# Substitutions in a minibinder against a BTB domain-containing protein

The target is a BTB domain-containing protein from Meganyctiphanes norvegica, possibly a single domain of it. The binder is a 74-residue, three-helix design.

Target sequence: MDELKKKIVEPKGECPHASNPTQCLTQLFMSKELTDLTVTIPGHNEEFKVHRLVLGMWSRVFQAMLFGPMAEGQTITLEEDSPEAFTWLINYMYTGQTGISSIELALQVYLLANKYLMGHVKTVCSEYLQRKASAVSVPEILNIANLLEDDALIKKCTEELDKSPDSFWSSSTIGILNIDSMELLLKEDFRVSSESVIFQGVLNWYILLNNITL

Starting design: SRHTISERFDYLKGKQYERDPINRAIAALDPGETAARAALEGQLQVIDPEVKAKVAVDAKKQFGDDADDWLARQ

Modelled complex:
């Protein structure tokens, strides 16, 4: 009698016990049941076992990659993606969780959300970064905000710098700014004690950016 | 003035564009390519003295007789 029960493969994870679709997707994510895609990132040893449908639901870029005429087989390689940001993005796709643990992660996720056209994730990252903008954090935030043309985040960054502009223009963190971000800041009307503060700041920026020994 | 700041930035932006391909070439070298690295780093040194000279000229325009003291603090 019970020898025949061994031939019936029951699904792992009890989706019938989940109270909503999110609980069911979370169970599939944790169990890796029914996965049909492996994602690899060069230089990262871990593989991501995922579901094509889930990635395609959230991103038309993944739809084109996974279901379009140029669709790859069971494995895709994401040559330039941050593994930490991709892990966060996968967790979001399955669970809807939007908690961000650091500025560095938010910036990496923001870049990936832009790449994969995930507008809500871009908004989550922008709002987080606006809350975390400070004189110390702004140079790294502004580089990404400017690249992605996030006007609200740019405005928040420049407002934070203008709280103590003499200190900023003389700081060592100024060297974090890329050329495009420095050019953007030079269009702003900072409340500096003298224009010589900015004149010296631009020189210090170039020296710090290039690690030049004077 | 704002004009002087813009001139400094435009000059340094141009120097950054001269450095970029050299820095990319250095980054592409294997660790054992020491002669090639030294040659490329020598090209960066030509850019560095030119920048230092431009800074000295601009400091004289802005600070006059105090330029030498200002440059020594940089």

All structures here are predicted, and every outcome comes from comparing computed interfaces rather than from measurement.

The binder sits on a mostly helical stretch of the target, Ile179 to Leu214. Its first helix supplies much of the interface. Arg2 hydrogen-bonds to the target backbone, Ile5 and Arg8 lie against target Phe199, and Phe9 fills a largely hydrophobic patch around target Met182, Leu186 and Trp205. Binder Lys13 pairs with target Glu183, while Gln16 and Arg19 hydrogen-bond to target Asn210. The other two helices cover target Phe199, Leu203, Tyr206 and the terminal loop.

Each mutant is built on and compared with the incumbent, the best design so far.

## 1. F9Y + K15S

Were the binder to take on F9Y + K15S, the predicted result would be a large loss of binding. The mutant cannot be placed reliably, so its contacts are unknown. Tyrosine may push a hydroxyl into the hydrophobic surroundings of binder Phe9, and serine is probably too short to reach target Tyr206 as Lys15 does. The starting design remains the incumbent.

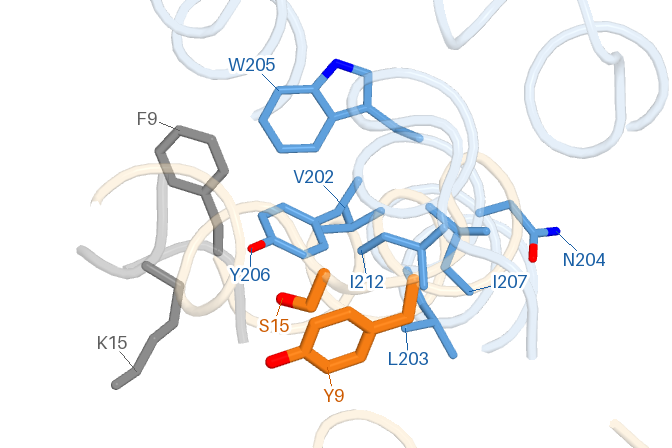
F9Y + K15S overlaid on the earlier pose, with old side chains gray, new ones orange and target residues, including Val202, Trp205 and Tyr206, blue. In every panel, a dashed line is a polar contact in that particular model; a bond that most other predictions lack is treated as absent in the text.

## 2. L12M + K13N

Comment on L12M + K13N: seems to hurt predicted binding badly. In the incumbent, Leu12 rests on target Val202 and Tyr206, and Lys13 lies along target Ile179 while forming a salt bridge with Glu183. No dependable pose emerges for the mutant. Neutral asparagine cannot keep that charge pair, a plausible cost, though the more flexible methionine may also contribute. Neither is kept.

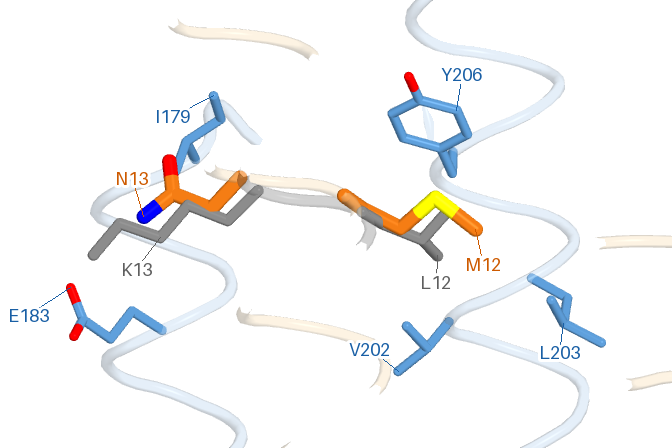
L12M + K13N beside target Ile179, Glu183, Val202 and Tyr206.

## 3. R19S + V55I

The R19S + V55I mutant should, by prediction, bind much less tightly than the incumbent, and is dropped. Its position on the target is uncertain. Serine probably cannot span the distance over which binder Arg19 hydrogen-bonds to target Asn210, and isoleucine may crowd the spot where binder Val55 meets target Leu203.

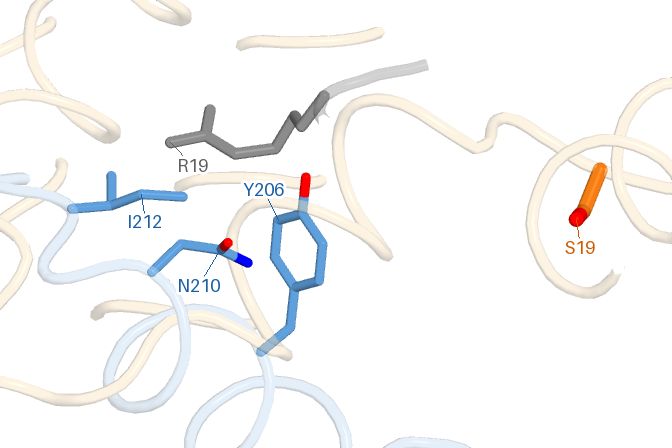
R19S overlaid on the earlier pose, near target Tyr206, Asn210 and Ile212.

## 4. F9W + Q62L

Our calculations indicate that F9W + Q62L disfavors complex formation. Binder Trp9 keeps most of the phenylalanine's contacts and adds a hydrogen bond to target Glu183, but loses Val202. Binder Leu62 stays on target Phe199 and also reaches Ser196. Elsewhere, binder Arg2 and Arg8 lose hydrogen bonds to the target backbone at Leu186 and Phe199, respectively. The larger ring may be displacing the first helix, although its effect is not isolated. The incumbent stands.

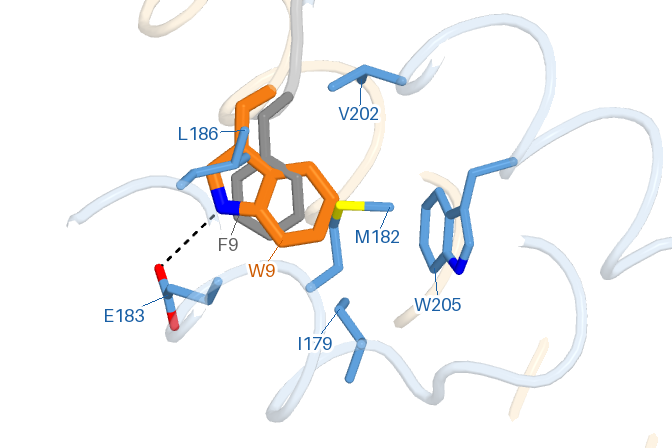
F9W among target Ile179, Met182, Glu183, Leu186, Val202 and Trp205.

## 5. T4I + Q62N

With T4I + Q62N, modelled engagement with the target likely remains steady. Binder Ile4 lies against target Phe199 as threonine does, while the shorter Asn62 only grazes that ring. Either both changes matter little or they offset each other. The pair is not carried forward.

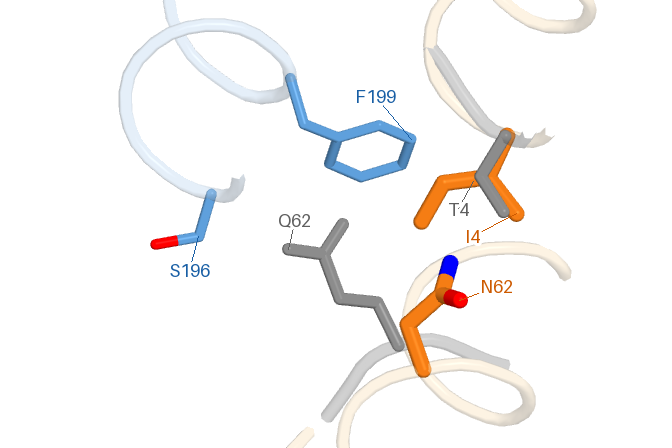
T4I + Q62N beside target Ser196 and Phe199.

## 6. F9E + Q16E

Were the binder to adopt F9E + Q16E, a severe loss of binding would be expected. The prediction gives no trustworthy arrangement of the complex. Glutamate at binder position 9 would put a charge among hydrophobic side chains and close to target Glu183, which should repel it. At position 16 it removes the amide that hydrogen-bonds to target Asn210. Both are discarded.

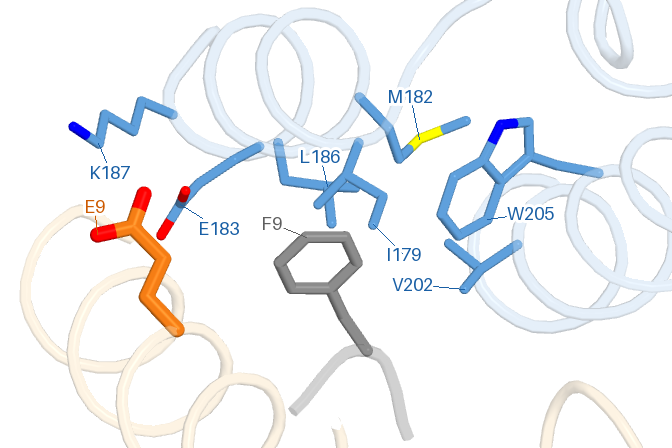
F9E overlaid on the earlier pose, near target Met182, Glu183, Leu186 and Trp205.

## 7. R2I + I5V

Comment on R2I + I5V: seems to hurt computed binding. Binder Arg2 hydrogen-bonds to the backbone of target Leu186 and Glu188 and engages Glu195, whereas Ile2 merely brushes Glu195. Binder Val5 retains the contacts with target Ile198 and Phe199. The lost polar anchor looks the likelier cause, though valine also offers less surface. The incumbent is unchanged.

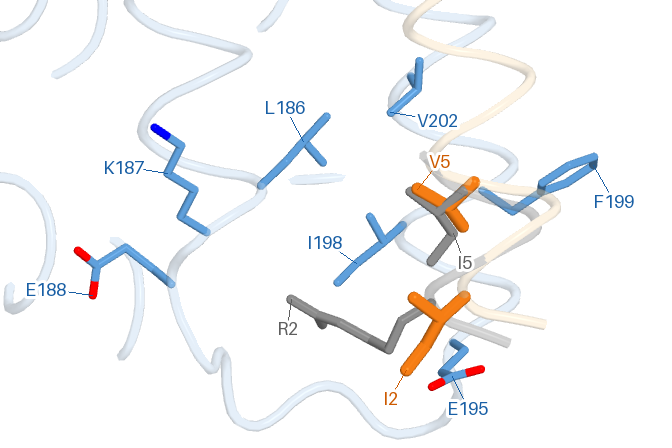
R2I + I5V with target Leu186, Glu188, Glu195, Ile198 and Phe199.

## 8. D48P + Q62E

The D48P + Q62E mutant is expected to bind far less tightly than the incumbent. Binder Asp48 and Gln62 originally meet target Ile212 and Phe199, respectively, but the mutant has no reliable pose for comparison. Proline lacks a backbone amide hydrogen and could distort the binder's second helix. This pair cannot separate that effect from the glutamate's, and both are set aside.

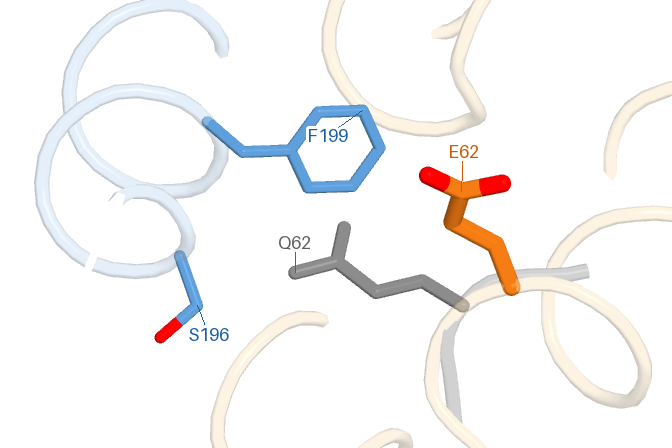
Q62E overlaid on the earlier pose, beside target Ser196 and Phe199.

## 9. R8L + K15L

Our calculations indicate that R8L + K15L favors complex formation. Binder Leu8 stays against target Phe199 and Val202, giving up arginine's hydrogen bond to the target backbone and its contact with Leu203. Binder Leu15 takes over from lysine on target Tyr206.

Binder Phe63 and Trp70 now also close around target Phe199, and Val51 reaches target Leu214, although binder Phe9 and Leu12 lose target Val202. A more hydrophobic enclosure for Phe199 may explain the gain. This mutant becomes the incumbent.

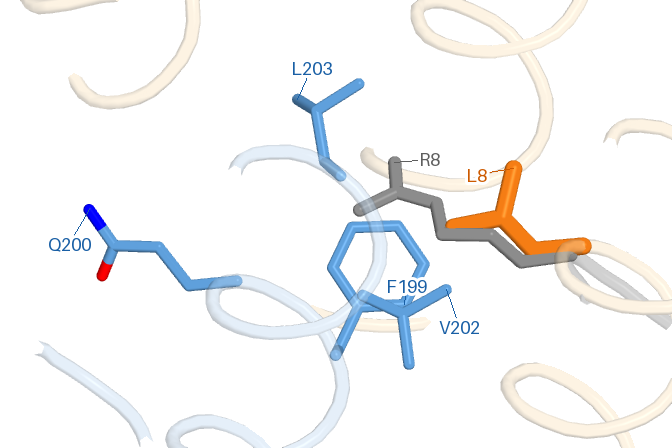
R8L beside target Phe199, Gln200, Val202 and Leu203.

## 10. D48N + Q62M

With D48N + Q62M, predicted engagement likely intensifies. Binder Asn48 settles against target Ile212, which the incumbent's aspartate only skims. Binder Met62 gives up a hydrogen bond to target Ser196 but lies along Glu195, Ser196 and Phe199. At target Tyr206, binder Arg19 gains a hydrogen bond as Leu15 recedes. Removing a charge beside the target's hydrophobic terminal loop may help, as may methionine's reach. Both substitutions join the incumbent.

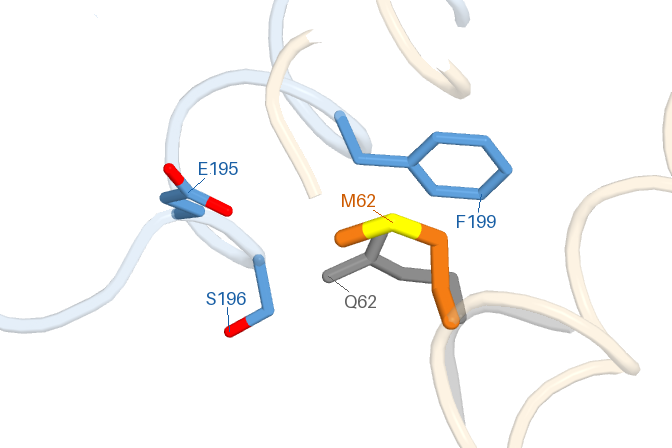
Q62M beside target Glu195, Ser196 and Phe199.

## 11. L15K + E50Q

Were the binder to take on L15K + E50Q, the computed result would be improved binding. The restored Lys15 lies against target Tyr206, with which leucine has little contact by this stage. Binder Gln16 gains target Leu209, Tyr17 regains target Ile179, and Asn48 shifts from target Ile212 to Leu214.

Binder position 50 makes no lasting target contact either way, so contacts do not explain any part it plays. Both substitutions make the binder's net charge more positive, which might suit a site carrying acidic residues. Both are carried forward.

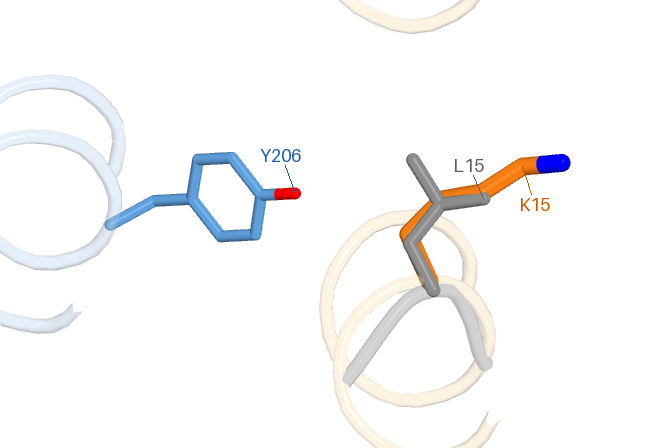
L15K beside target Tyr206.

## 12. L8F + D58F

Comment on L8F + D58F: seems not to matter for predicted binding. Binder Phe8 keeps target Phe199 and Val202 and adds Leu203, while Phe58 meets target Phe199 as aspartate does. The extra aromatic surface brings no net benefit, perhaps because this patch is already well covered. The incumbent stays.

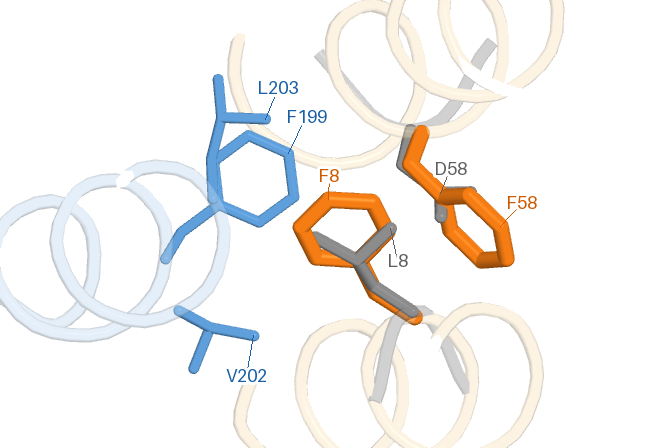
L8F + D58F with target Phe199, Val202 and Leu203.

## 13. L8V + V51L

The L8V + V51L mutant should, as modelled, bind far less tightly than the incumbent. Binder Val8 holds target Phe199 but loses Val202, and Leu51 keeps target Tyr206 and Leu214. Binder Tyr17 and Asn48 lose target Ile179 and Leu214, respectively. Valine is shorter than leucine and less suited to a helix, while Leu51 may crowd its neighbors. These modest contact changes do not fully explain so large a drop. The pair is rejected.

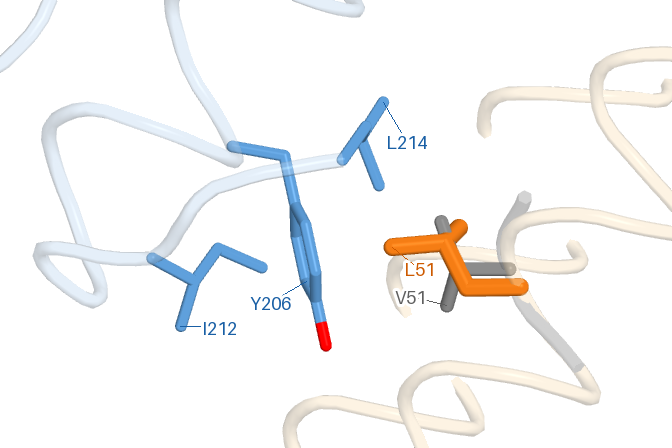
V51L beside target Tyr206, Ile212 and Leu214.

## 14. A59G + M62E

Our calculations indicate that A59G + M62E is neutral toward complex formation. Binder position 59 scarcely meets target Phe199 with either residue. Binder Glu62 stays on that ring and hydrogen-bonds to target Ser196, including its backbone, while binder Ser1 and Arg2 each lose an interaction with target Glu195. Gains and losses may cancel, and the incumbent is retained. Tolerance of glutamate here points toward proline as the problem in mutant 8, though the backgrounds differ.

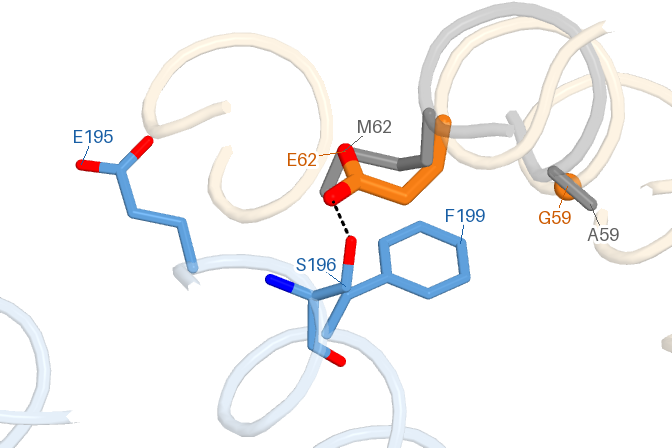
A59G + M62E with target Glu195, Ser196 and Phe199.

## 15. Q16I + V51Q

With Q16I + V51Q, computed engagement likely fades sharply. Binder Ile16 adds contacts with target Trp205 and Tyr206 but loses the hydrogen bond to Asn210. Binder Gln51 hydrogen-bonds to target Tyr206, replacing valine's nonpolar contact with Tyr206 and Leu214. The target may prefer the original arrangement, polar at 16 and hydrophobic at 51, but either change could dominate. Neither is kept.

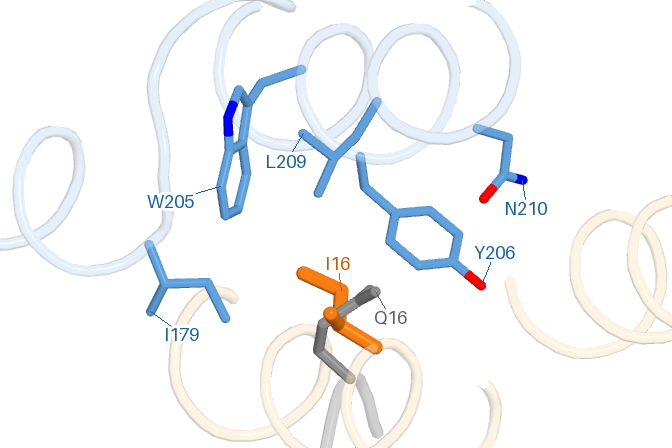
Q16I among target Ile179, Trp205, Tyr206, Leu209 and Asn210.

## Final design

The best design overall is mutant 11, which carries R8L + D48N + E50Q + Q62M, with position 15 back to lysine. It is predicted to bind far better than the starting design, and its interface is modelled with confidence.

Final sequence: SRHTISELFDYLKGKQYERDPINRAIAALDPGETAARAALEGQLQVINPQVKAKVAVDAKKMFGDDADDWLARQ

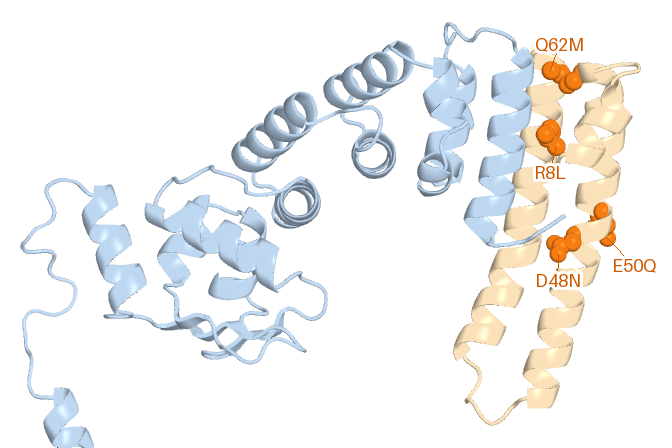
The final complex, with the target pale blue, the binder pale orange and side chains that differ from the start as orange spheres.

## What this target wants from a binder

Every mutant pairs two substitutions, so preferences at single positions are inferences.

The predictions favor hydrophobic cover for target Phe199 and Val202. Leucine at binder position 8 serves, phenylalanine appears tolerated, and Ile5, Phe63 and Trp70 help surround the target's ring. Binder position 62 accepts methionine or a hydrogen-bonding glutamate. Phenylalanine is favored at position 9, against target Met182, Leu186 and Trp205. Near the target's terminal loop, the best design has compact Val51 and neutral Asn48, with Gln50 off the interface.

The predictions also favor keeping the binder's long polar side chains: Arg2 for the target backbone and Asp189, Lys13 for target Glu183, Lys15 along target Tyr206, and Gln16 and Arg19 for target Asn210.

They argue against a larger or charged residue at position 9, valine at 8, proline at 48, leucine or glutamine at 51, and removal of the polar anchors at 2, 13, 16 and 19. Added hydrophobic contact alone does not reliably improve predicted binding.